User: Which two proteins are we discussing?

Advisor: The target is a CdiI immunity protein domain-containing protein from Actinomycetes, and the binder is a designed 93-residue helical miniprotein. Both are numbered along the chains shown.
Target sequence: MDMEKLQYLAQAYFHQDYDLETEEPIQILMEFRDGEPPEAVEELRGAMERVLSSDLREEELAALWLDRAGACYDPRQDGMEMSFWFRRMLDTLL
Starting binder sequence: SRVRELRDTKERMFERHMKVFRLVAERVREAGLDEDLEEAERKERYFEREAARILREIDDSKDDEEKERLIKELNDLIDEMDAYRVGLRAKLQ

A model of the two together, with the target as the first chain:
């Protein structure tokens, strides 16, 4: 799976100090949507669609987001399932 | 081109991390950590100057291999800035 756009999102936006920018993590994704080139937003959306269609378990989604992409925000700390987080991100990019 | 897209992506990444760097520096100022703030301000100027130099060299180059090496140098600069920022924020604890 091509991780390039997910890695960019995680490293540039969901970095170690993401919590200084907002109390609502989805707002960080909105900054990506509103500030990145349309082509980058479309590529990220496509990557998220592929992730959600891959029938991954919750633990696999967490590893993909936290370990492979390198994001420092864990949606599970907010009581959220990883599949719900990916779907919420996808919906925000539409 | 692929190299041009990578260069633009890293420039935006630098800008985002500099934004967060400034947020941490603001917290340091609010905490009254004057010596740490002076160092952070020197580091901010250093990171800005180095990023600008690297980006200018990428833009002036006609050799894709040289551009790729410079993009890696920019990545390393971002990593250096991030490590400093994390350590700086830790002093607010």
């Amino acid at each position: 799976m091509d991780m390039e756009k997910l890695q960019y999102l995680a490293q540039a936006y969901f970095h170690q100090d993401y919590d200084l920018e907002t109390e609502e993590p989805i707002q960080i994704l909105m900054e990506f949507r509103d500030g990145e080139p349309p082509e980058a937003v479309e590529e990220l959306r496509g990557a998220m669609e592929r992730v959600l269609s891959s029938d991954l378990r919750e633990e696999e989604l967490a590893a993909l987001w936290l370990d492979r992409a390198g994001a420092c925000y864990d949606p599970r700390q907010d009581g959220m399932e990883m599949s719900f987080w990916f779907r919420r991100m996808l919906d925000t990019l539409l | 081109s692929r190299v041009r897209e990578l260069r633009d992506t890293k420039e935006r990444m630098f800008e985002r991390h500099m934004k967060v760097f400034r947020l941490v520096a603001e917290r340091v100022r609010e905490a009254g950590l004057d010596e740490d703030l002076e160092e952070a301000e020197r580091k901010e100027r250093y990171f800005e100057r180095e990023a600008a130099r690297i980006l200018r060299e990428i833009d002036d180059s006609k050799d894709d291999e040289e551009k790729e090496r410079l993009i890696k140098e920019l990545n390393d600069l971002i990593d250096e800035m991030d490590a400093y920022r994390v350590g700086l924020r830790a002093k607010l604890q």
Computation, not measured affinity, supplies every structure and every verdict below.

User: Where does the binder sit, and what holds it there?

Advisor: It covers a helix of the target carrying Glu4, Tyr8, Gln11, Ala12 and Tyr13, plus loop residues His15, Gln16, Asp17, Asp19, Leu20, Glu21 and Glu36. That surface mixes acidic groups with aromatic and greasy patches. The binder's helix 1 does most of the work. Its Arg2 forms a salt bridge with target Glu4, Thr9 packs on Tyr8, Met13 on Gln11 and Ala12, and Leu23 on Leu20. Arg12, Arg16 and Lys19 pair with target glutamates. From helix 3, Arg85 and Arg89 reach target Asp17, Arg89 also reaches Asp19 and Leu20, and Val86 packs on Gln16. This starting design is the first template, the design each trial is compared with.

User: The first trial changes helix 1 of the binder. Claim: the p.Phe21Leu variant is a better binder than the template. Agree or disagree?

Advisor: Disagree; it is predicted to bind about equally well, so the template stays. Phe21 has no steady contact with the target, and neither does Leu21. Nearby, binder Met13 gains packing on target Tyr8 while Val20 loses its packing on Asp17. Swapping one greasy side chain for another away from the interface probably matters little to the target.

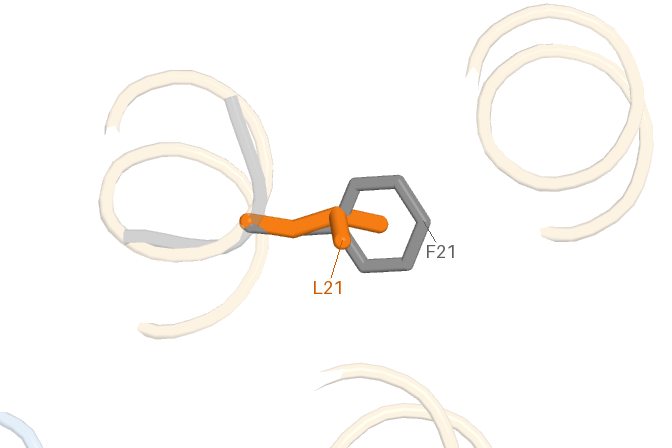
The p.Phe21Leu edit, with the old side chain in gray and the new one in orange; no target residue (blue) is close enough to be drawn. Only one of the repeated predictions is pictured each time, with dashes for its possible hydrogen bonds; the text goes by what most predictions agree on, which may be fewer bonds.

User: Next, p.Leu6Ile, p.Arg12Asn and p.Arg16Leu go into helix 1 together. Is this variant a weaker or stronger partner for the target?

Advisor: Stronger, by a large margin, in the prediction. All three edits carry forward into a new template. Arg12 packs on target Glu36 and Pro37 and has a salt bridge with Glu36; Asn12 instead hydrogen-bonds to Tyr8 and Glu36. Arg16 packs on Tyr13, pairs with Glu21 and Glu31, and hydrogen-bonds to the backbone of Ala12; Leu16 keeps only the packing on Tyr13. Residue 6 merely grazes Glu4 either way. Binder His17 gains a hydrogen bond to the backbone of Ala12, while Lys19 and Val20 lose contacts. A greasy residue plausibly suits the aromatic Tyr13, but the edits came together, so none can claim the gain.

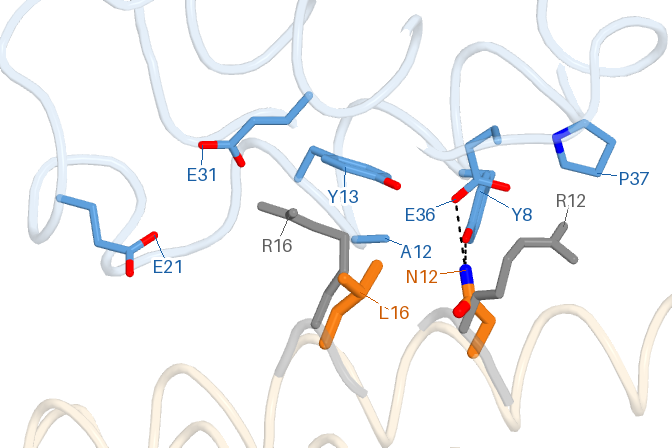
The p.Arg16Leu and p.Arg12Asn edits beside target residues Tyr8, Ala12, Tyr13, Glu21, Glu31, Glu36 and Pro37.

User: Leu16 now packs on target Tyr13. If the binder carried p.Leu16Phe, would it hold onto the target more firmly?

Advisor: No, far less firmly, according to the prediction, and the template stays. With Phe16 the model no longer places the binder with confidence, so there are no new contacts to read. Phenylalanine is greasy too, but bulkier than leucine, and may not fit here.

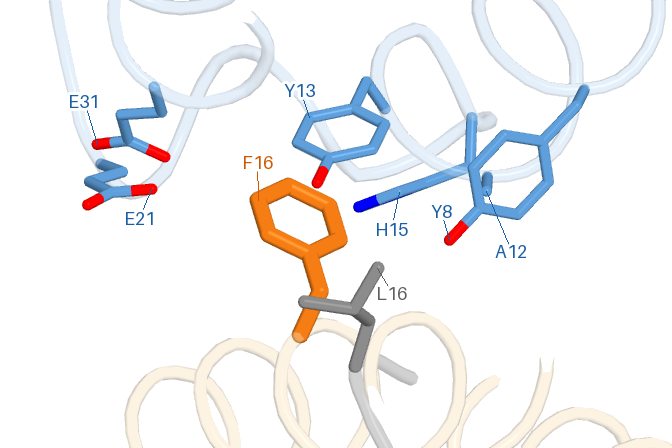
The p.Leu16Phe edit near target residues Tyr8, Ala12, Tyr13, His15, Glu21 and Glu31.

User: The next trial combines p.Met13Arg and p.Arg27Ala in helix 1 with p.Arg85Gln in helix 3. Should it be considered a gain-of-binding variant?

Advisor: No, it is predicted to lose binding heavily, and the template is kept. There, Met13 packs on target Gln11 and Ala12, Arg27 packs on Leu20 and hydrogen-bonds to its backbone, and Arg85 has a salt bridge with Asp17. The variant yields no dependable docked arrangement. Two arginines disappear opposite an acidic surface, which may hurt, but the trial can't say which edit does the damage.

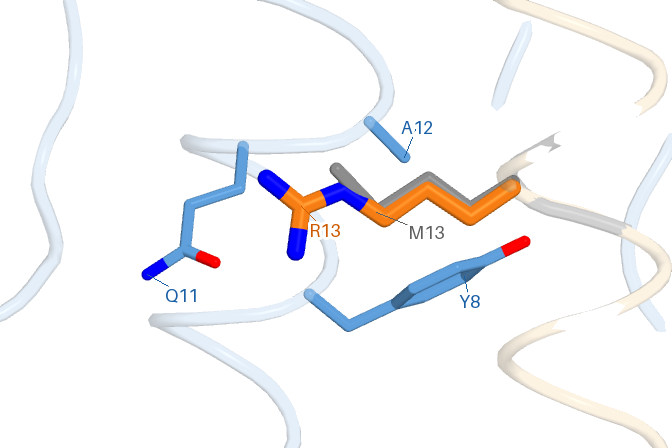
The p.Met13Arg edit, laid onto the earlier design's pose, near target residues Tyr8, Gln11 and Ala12.

User: Back at position 16, would the p.Leu16Met variant bind the target better or worse than the template?

Advisor: Much worse than the template, as computed, so the edit is dropped. Leu16 packs on target Tyr13; with Met16 the docking becomes uncertain. Methionine is also greasy, but longer and more flexible than leucine, so shape seems to count here as well as greasiness.

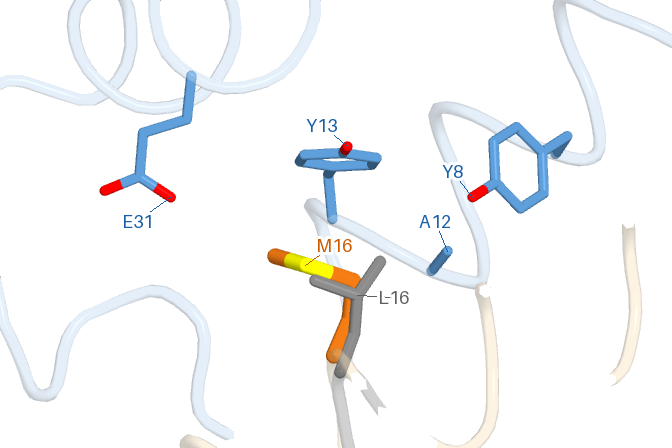
The p.Leu16Met edit near target residues Tyr8, Ala12, Tyr13 and Glu31.

User: Turning to helix 3, can you tell me whether predicted binding to the target gets worse or better with the p.Arg89Ile variant?

Advisor: Worse, most likely, and by a wide margin; the template stands. Arg89 has salt bridges with target Asp17 and Asp19 and packs on Leu20. Isoleucine could still offer a greasy surface, but it has no charge to offer the two aspartates, and the model finds no trustworthy pose. Since this edit stands alone, the predicted loss belongs to it.

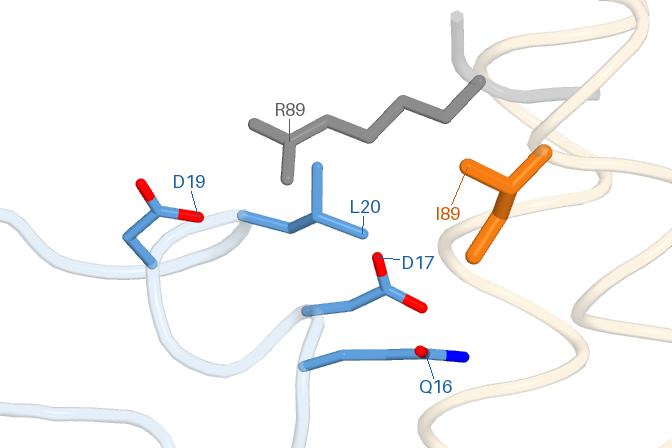
The p.Arg89Ile edit near target residues Gln16, Asp17, Asp19 and Leu20.

User: Thr9 packs on target Tyr8 from helix 1. Claim: the p.Thr9Ile variant is a better binder than the template. Agree or disagree?

Advisor: Disagree; it is predicted to bind far worse, and Thr9 stays. Yet Ile9 still packs on target Tyr8, just as Thr9 does. The listed contacts don't explain the size of the drop, so it is better left unexplained.

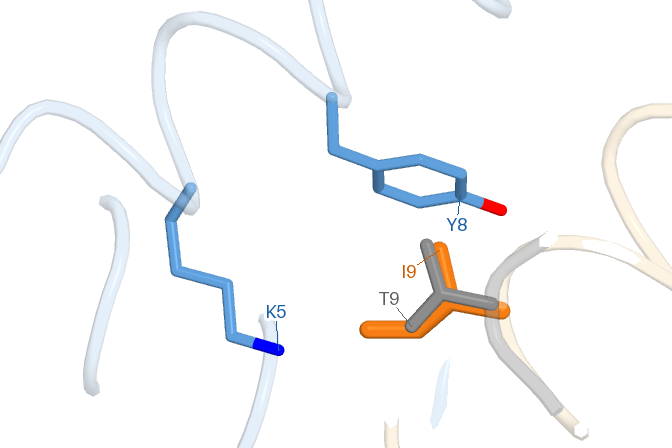
The p.Thr9Ile edit near target residues Lys5 and Tyr8.

User: The next trial joins p.Val20Trp and p.Arg27Gln in helix 1 with p.Arg89Leu in helix 3. Is this variant a weaker or stronger partner for the target?

Advisor: Much weaker, the prediction suggests, so the template is unchanged. In it, Val20 packs on target His15, Arg27 holds Leu20 by packing and a backbone hydrogen bond, and Arg89 pairs with Asp17 and Asp19. None of the replacements can be placed reliably. Losing the charge at 89 may be enough, given the result for p.Arg89Ile, but the shares of the other two edits remain unknown.

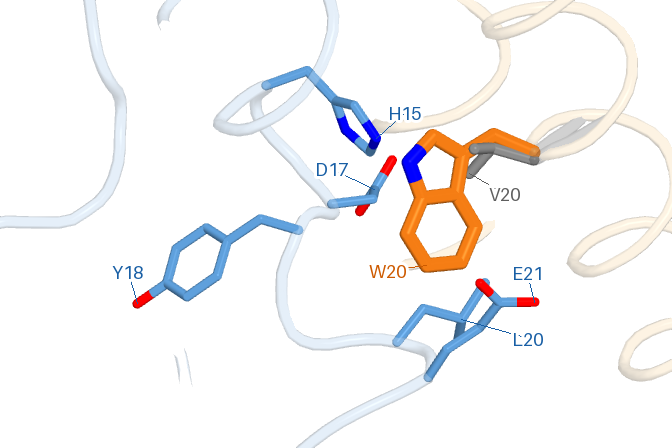
The p.Val20Trp edit, laid onto the earlier design's pose, near target residues His15, Asp17, Tyr18, Leu20 and Glu21.

User: Now p.Arg2Leu and p.Val20Glu in helix 1 are paired with p.Arg89Tyr in helix 3. Would this binder hold onto the target more firmly?

Advisor: No, far less firmly, by prediction; nothing carries forward. Arg2 has a salt bridge with target Glu4, Val20 packs on His15, and Arg89 pairs with Asp17 and Asp19. The variant's pose is too uncertain to show replacement contacts. It trades away two positive charges and adds a negative one facing an acidic target, a plausible handicap, though the edits can't be separated.

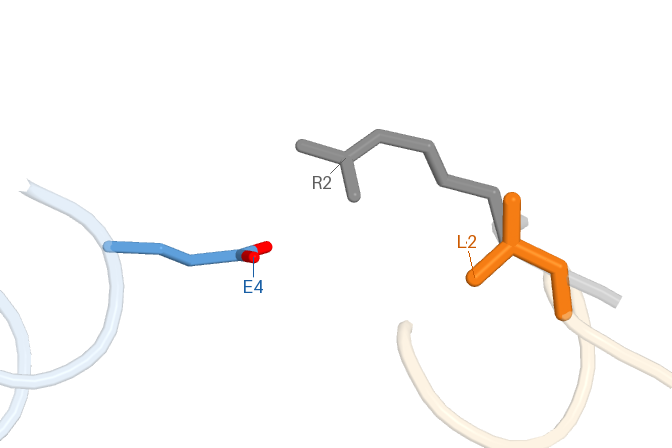
The p.Arg2Leu edit, laid onto the earlier design's pose, near target residue Glu4.

User: Next come p.Arg2Met in helix 1 and p.Asp82Asn and p.Val86Arg in helix 3. Should this be considered a gain-of-binding variant?

Advisor: No, a large loss of binding is predicted, and the template remains. Met2 has no steady contact where Arg2 has its salt bridge with target Glu4. The helix 3 edits actually add contacts: the backbone of Asn82 hydrogen-bonds to Gln16, which Asp82 only grazes, and Arg86 adds a hydrogen bond to Val86's packing on Gln16. Binder Val20 also gains packing on Asp17. The lost charge pair may outweigh these gains, but the trial does not isolate it.

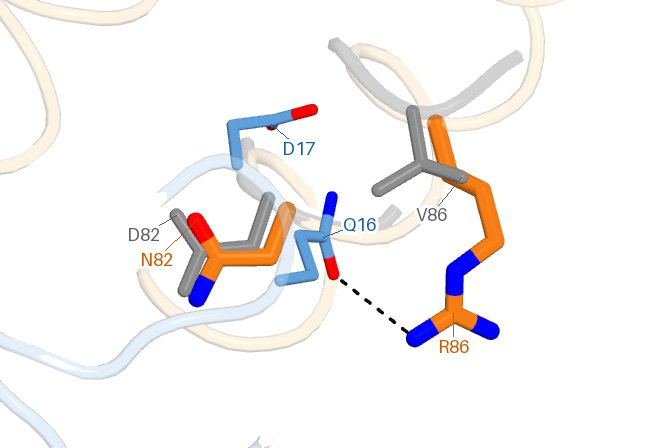
The p.Val86Arg and p.Asp82Asn edits near target residues Gln16 and Asp17.

User: Take p.Leu23Ile and p.Arg27Tyr in helix 1 with p.Arg89Ile in helix 3. Would this variant bind the target better or worse than the template?

Advisor: Far worse than the template, the model indicates, and all three edits are set aside. Leu23 packs on target Leu20 and Glu21, Arg27 and Arg89 also touch Leu20, and Arg89 pairs with Asp17 and Asp19. No confident arrangement survives. The p.Arg89Ile edit is already predicted to be very harmful alone, so this trial says little about positions 23 and 27.

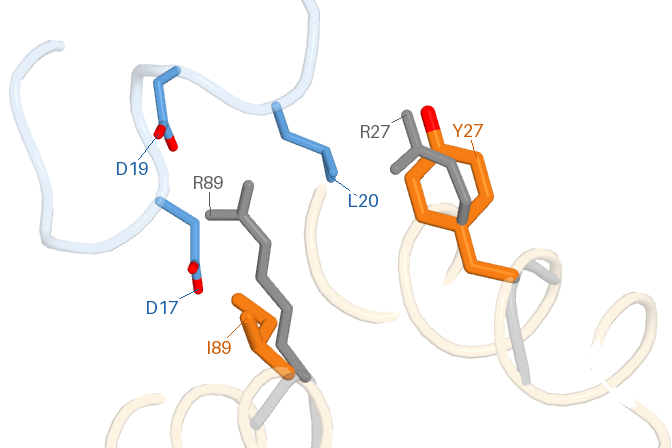
The p.Arg89Ile and p.Arg27Tyr edits, laid onto the earlier design's pose, near target residues Asp17, Asp19 and Leu20.

User: Consider p.Leu16Tyr and p.Arg27Met in helix 1 with p.Arg85Lys in helix 3. Does predicted binding to the target get worse or better?

Advisor: Worse, most likely, and by a lot; the template holds. It has Leu16 on target Tyr13, Arg27 on Leu20 and its backbone, and Arg85 paired with Asp17. The variant can't be docked with confidence. Lysine keeps the positive charge at 85, so charge loss there is no explanation. Tyr16 is bulkier than leucine, which may matter, but the edits are entangled.

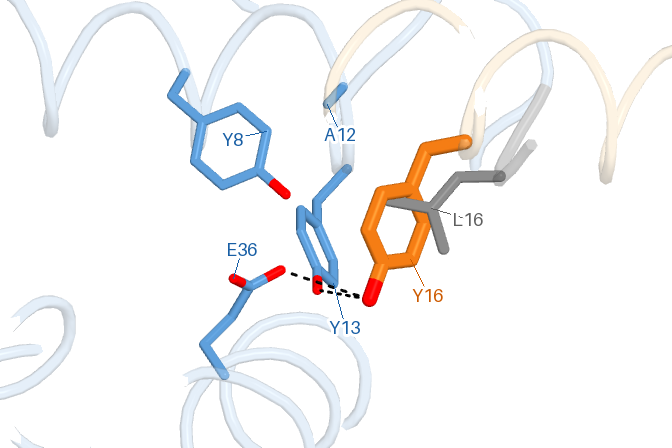
The p.Leu16Tyr edit near target residues Tyr8, Ala12, Tyr13 and Glu36.

User: Now a single edit in helix 3. Claim: the p.Arg85Leu variant is a better binder than the template. Agree or disagree?

Advisor: Disagree; it is predicted to bind far worse, so Arg85 stays. Arg85 has a salt bridge with target Asp17, and leucine, being uncharged, cannot form one. The model gives no reliable pose for the variant. Here the loss can be assigned to position 85 itself.

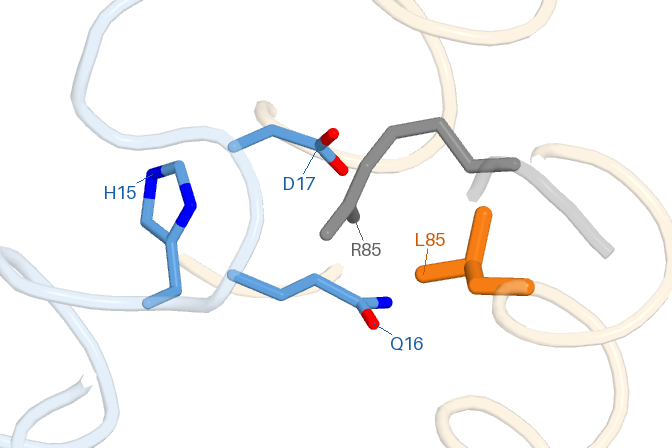
The p.Arg85Leu edit near target residues His15, Gln16 and Asp17.

User: In helix 1, Val24 barely reaches target Leu20. Is the p.Val24Ile variant a weaker or stronger partner for the target?

Advisor: Stronger, it appears from the prediction, by a plain margin, and Ile24 joins the template. Where Val24 only brushes target Leu20, Ile24 packs on it. Isoleucine is slightly larger, which probably helps it fill that greasy contact. Elsewhere, binder Asn12 gains packing on Tyr8, and Arg85 adds a hydrogen bond to Gln16.

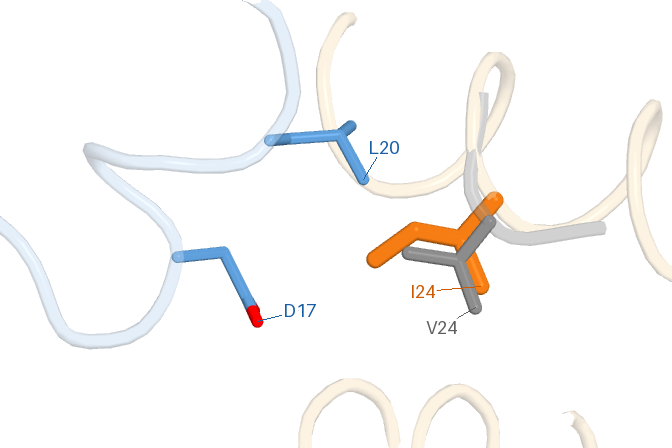
The p.Val24Ile edit near target residues Asp17 and Leu20.

User: On this new template, if helix 3 carried p.Asp82Tyr, would the binder hold onto the target more firmly?

Advisor: No, far less firmly, in the prediction, and the edit is not kept. Asp82 merely skims target Gln16, whereas Tyr82 packs on it and hydrogen-bonds with it through both side chain and backbone. Met13 and Val20 gain contacts too. Against that, His17 loses its hydrogen bond and packing at Ala12, and Arg85 loses its hydrogen bond to Gln16. The bulky aromatic ring may disturb its neighbors, but the contacts alone don't account for so large a drop.

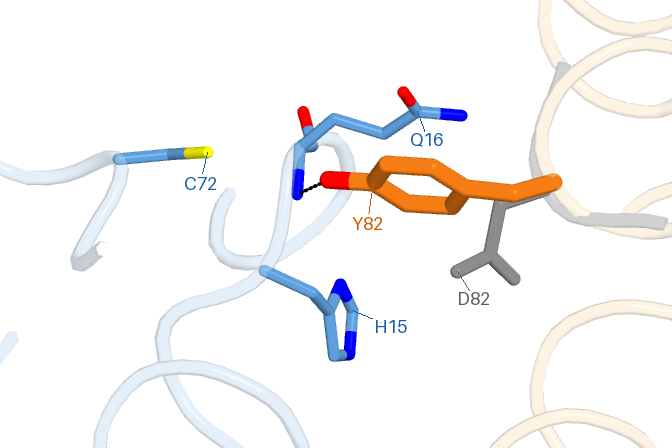
The p.Asp82Tyr edit near target residues His15, Gln16 and Cys72.

User: The next trial puts p.Arg2Asn and p.Ile24Leu in helix 1 with p.Val86Ile in helix 3. Should it be considered a gain-of-binding variant?

Advisor: No, it is predicted to lose binding badly; the template is retained. Asn2 makes no steady contact, so the salt bridge with target Glu4 is gone. Leu24 still packs on Leu20, as Ile24 does, but Ile86 only grazes Gln16, where Val86 packs. Binder Leu23 loses its packing on Leu20, and His17 its hydrogen bond to the backbone of Ala12, while Val20 gains packing on Asp17. The missing charge at position 2 may contribute; no edit can be blamed alone.

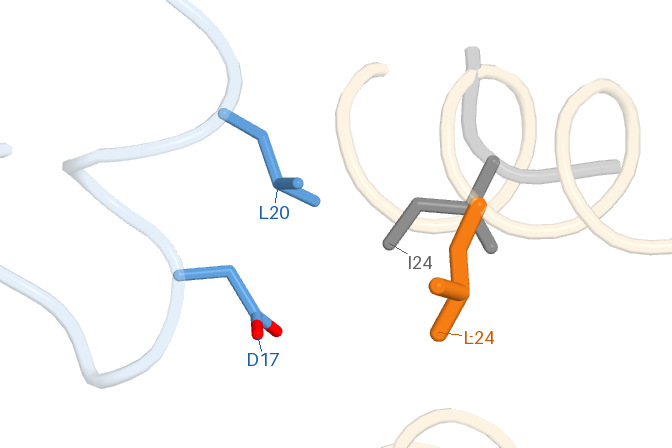
The p.Ile24Leu edit near target residues Asp17 and Leu20.

User: What about p.Met13Lys and p.Leu16Gln in helix 1 with p.Arg89Gln in helix 3? Would this variant bind the target better or worse than the template?

Advisor: Far worse than the template, by prediction, so none of it is adopted. Met13 packs on target Gln11 and Ala12, Leu16 on Tyr13, and Arg89 pairs with Asp17 and Asp19. The docked position of the variant is unresolved. Two greasy contacts become polar and a charge is lost, each a plausible cost, but their shares are unknown.

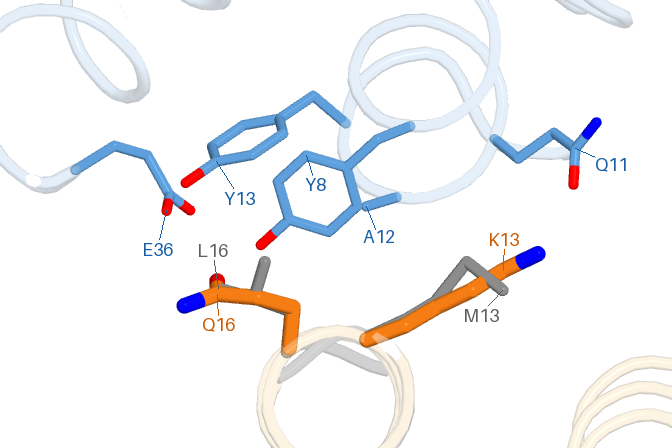
The p.Met13Lys and p.Leu16Gln edits, laid onto the earlier design's pose, near target residues Tyr8, Gln11, Ala12, Tyr13 and Glu36.

User: Position 82 comes up with a smaller change, p.Asp82Glu. Does predicted binding to the target get worse or better?

Advisor: Most likely neither; the template stays as it is. Glu82 packs on target Gln16 and its side chain hydrogen-bonds to that residue's backbone, which Asp82 does not do. Met13 and Val20 gain contacts, while His17 loses its contacts with Ala12 and Arg85 its hydrogen bond to Gln16. Gains and losses may roughly cancel. Tyr82 brings nearly the same shifts elsewhere yet fares far worse, so those shifts alone don't decide the outcome.

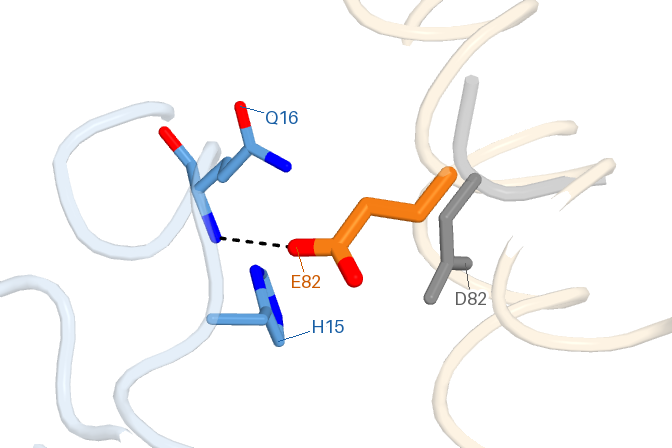
The p.Asp82Glu edit near target residues His15 and Gln16.

User: And p.Lys10Arg in helix 1 with p.Asp82Pro and p.Arg85Lys in helix 3? Claim: this variant is a better binder than the template. Agree or disagree?

Advisor: Disagree; it is predicted to bind far worse, and the template stands. Lys10 and Asp82 only graze target Gln11 and Gln16, while Arg85 has a salt bridge with Asp17 and a hydrogen bond to Gln16. No confident pose emerges for the variant. Proline tends to disrupt helices, so Pro82 is a plausible culprit, but the trial doesn't separate it from the other edits.

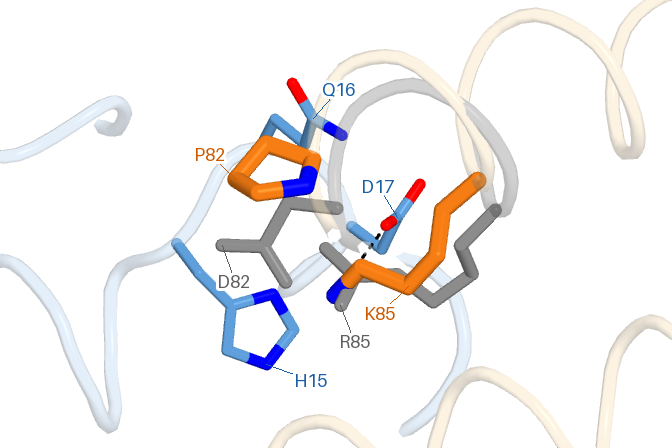
The p.Arg85Lys and p.Asp82Pro edits near target residues His15, Gln16 and Asp17.

User: Which design comes out best overall?

Advisor: The template that gained p.Val24Ile, which also carries p.Leu6Ile, p.Arg12Asn and p.Arg16Leu. It is predicted to be far better than the starting design, with a confidently modelled interface. Whether it truly binds is unknown.
Final binder sequence: SRVREIRDTKENMFELHMKVFRLIAERVREAGLDEDLEEAERKERYFEREAARILREIDDSKDDEEKERLIKELNDLIDEMDAYRVGLRAKLQ

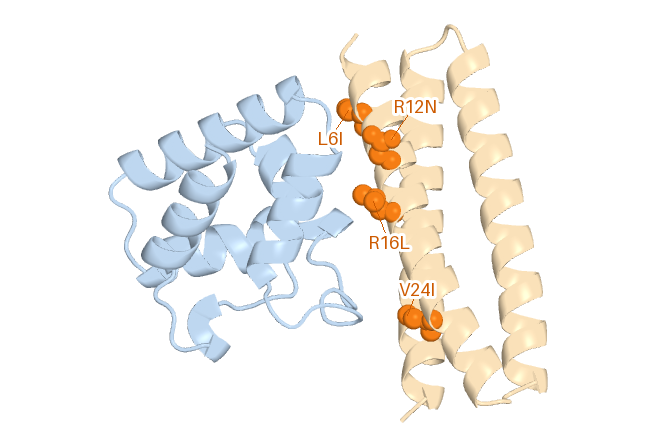
The whole final complex, with the target in pale blue, the binder in pale orange and the side chains that differ from the start as orange spheres.

User: So what does this target want from a binder?

Advisor: The predictions favor positive charge on helix 3 facing the acidic loop. Arg85 pairs with target Asp17, and Arg89 with Asp17 and Asp19; replacing either alone with a greasy residue is predicted to be very costly. Lysine at 85 appears only in failed combinations, so whether it could serve is open. Arg2, opposite Glu4, looks worth keeping, as does Arg27 at Leu20, though both were changed only alongside other edits.

Along helix 1, they favor greasy side chains of the right shape. Leu16 suits target Tyr13, where phenylalanine and methionine each fail alone. Ile24 improves on valine against Leu20; leucine there is untested by itself. Met13, Val20 and Leu23 also line this face, but the evidence for them comes from combinations. Thr9 should stay, even though its contacts don't show why isoleucine fares so badly.

Position 82 tolerates aspartate or glutamate, while tyrosine is best avoided. More contacts, then, do not guarantee a better prediction: it seems wiser to protect the charge pairs and the close greasy fit than to add bulk.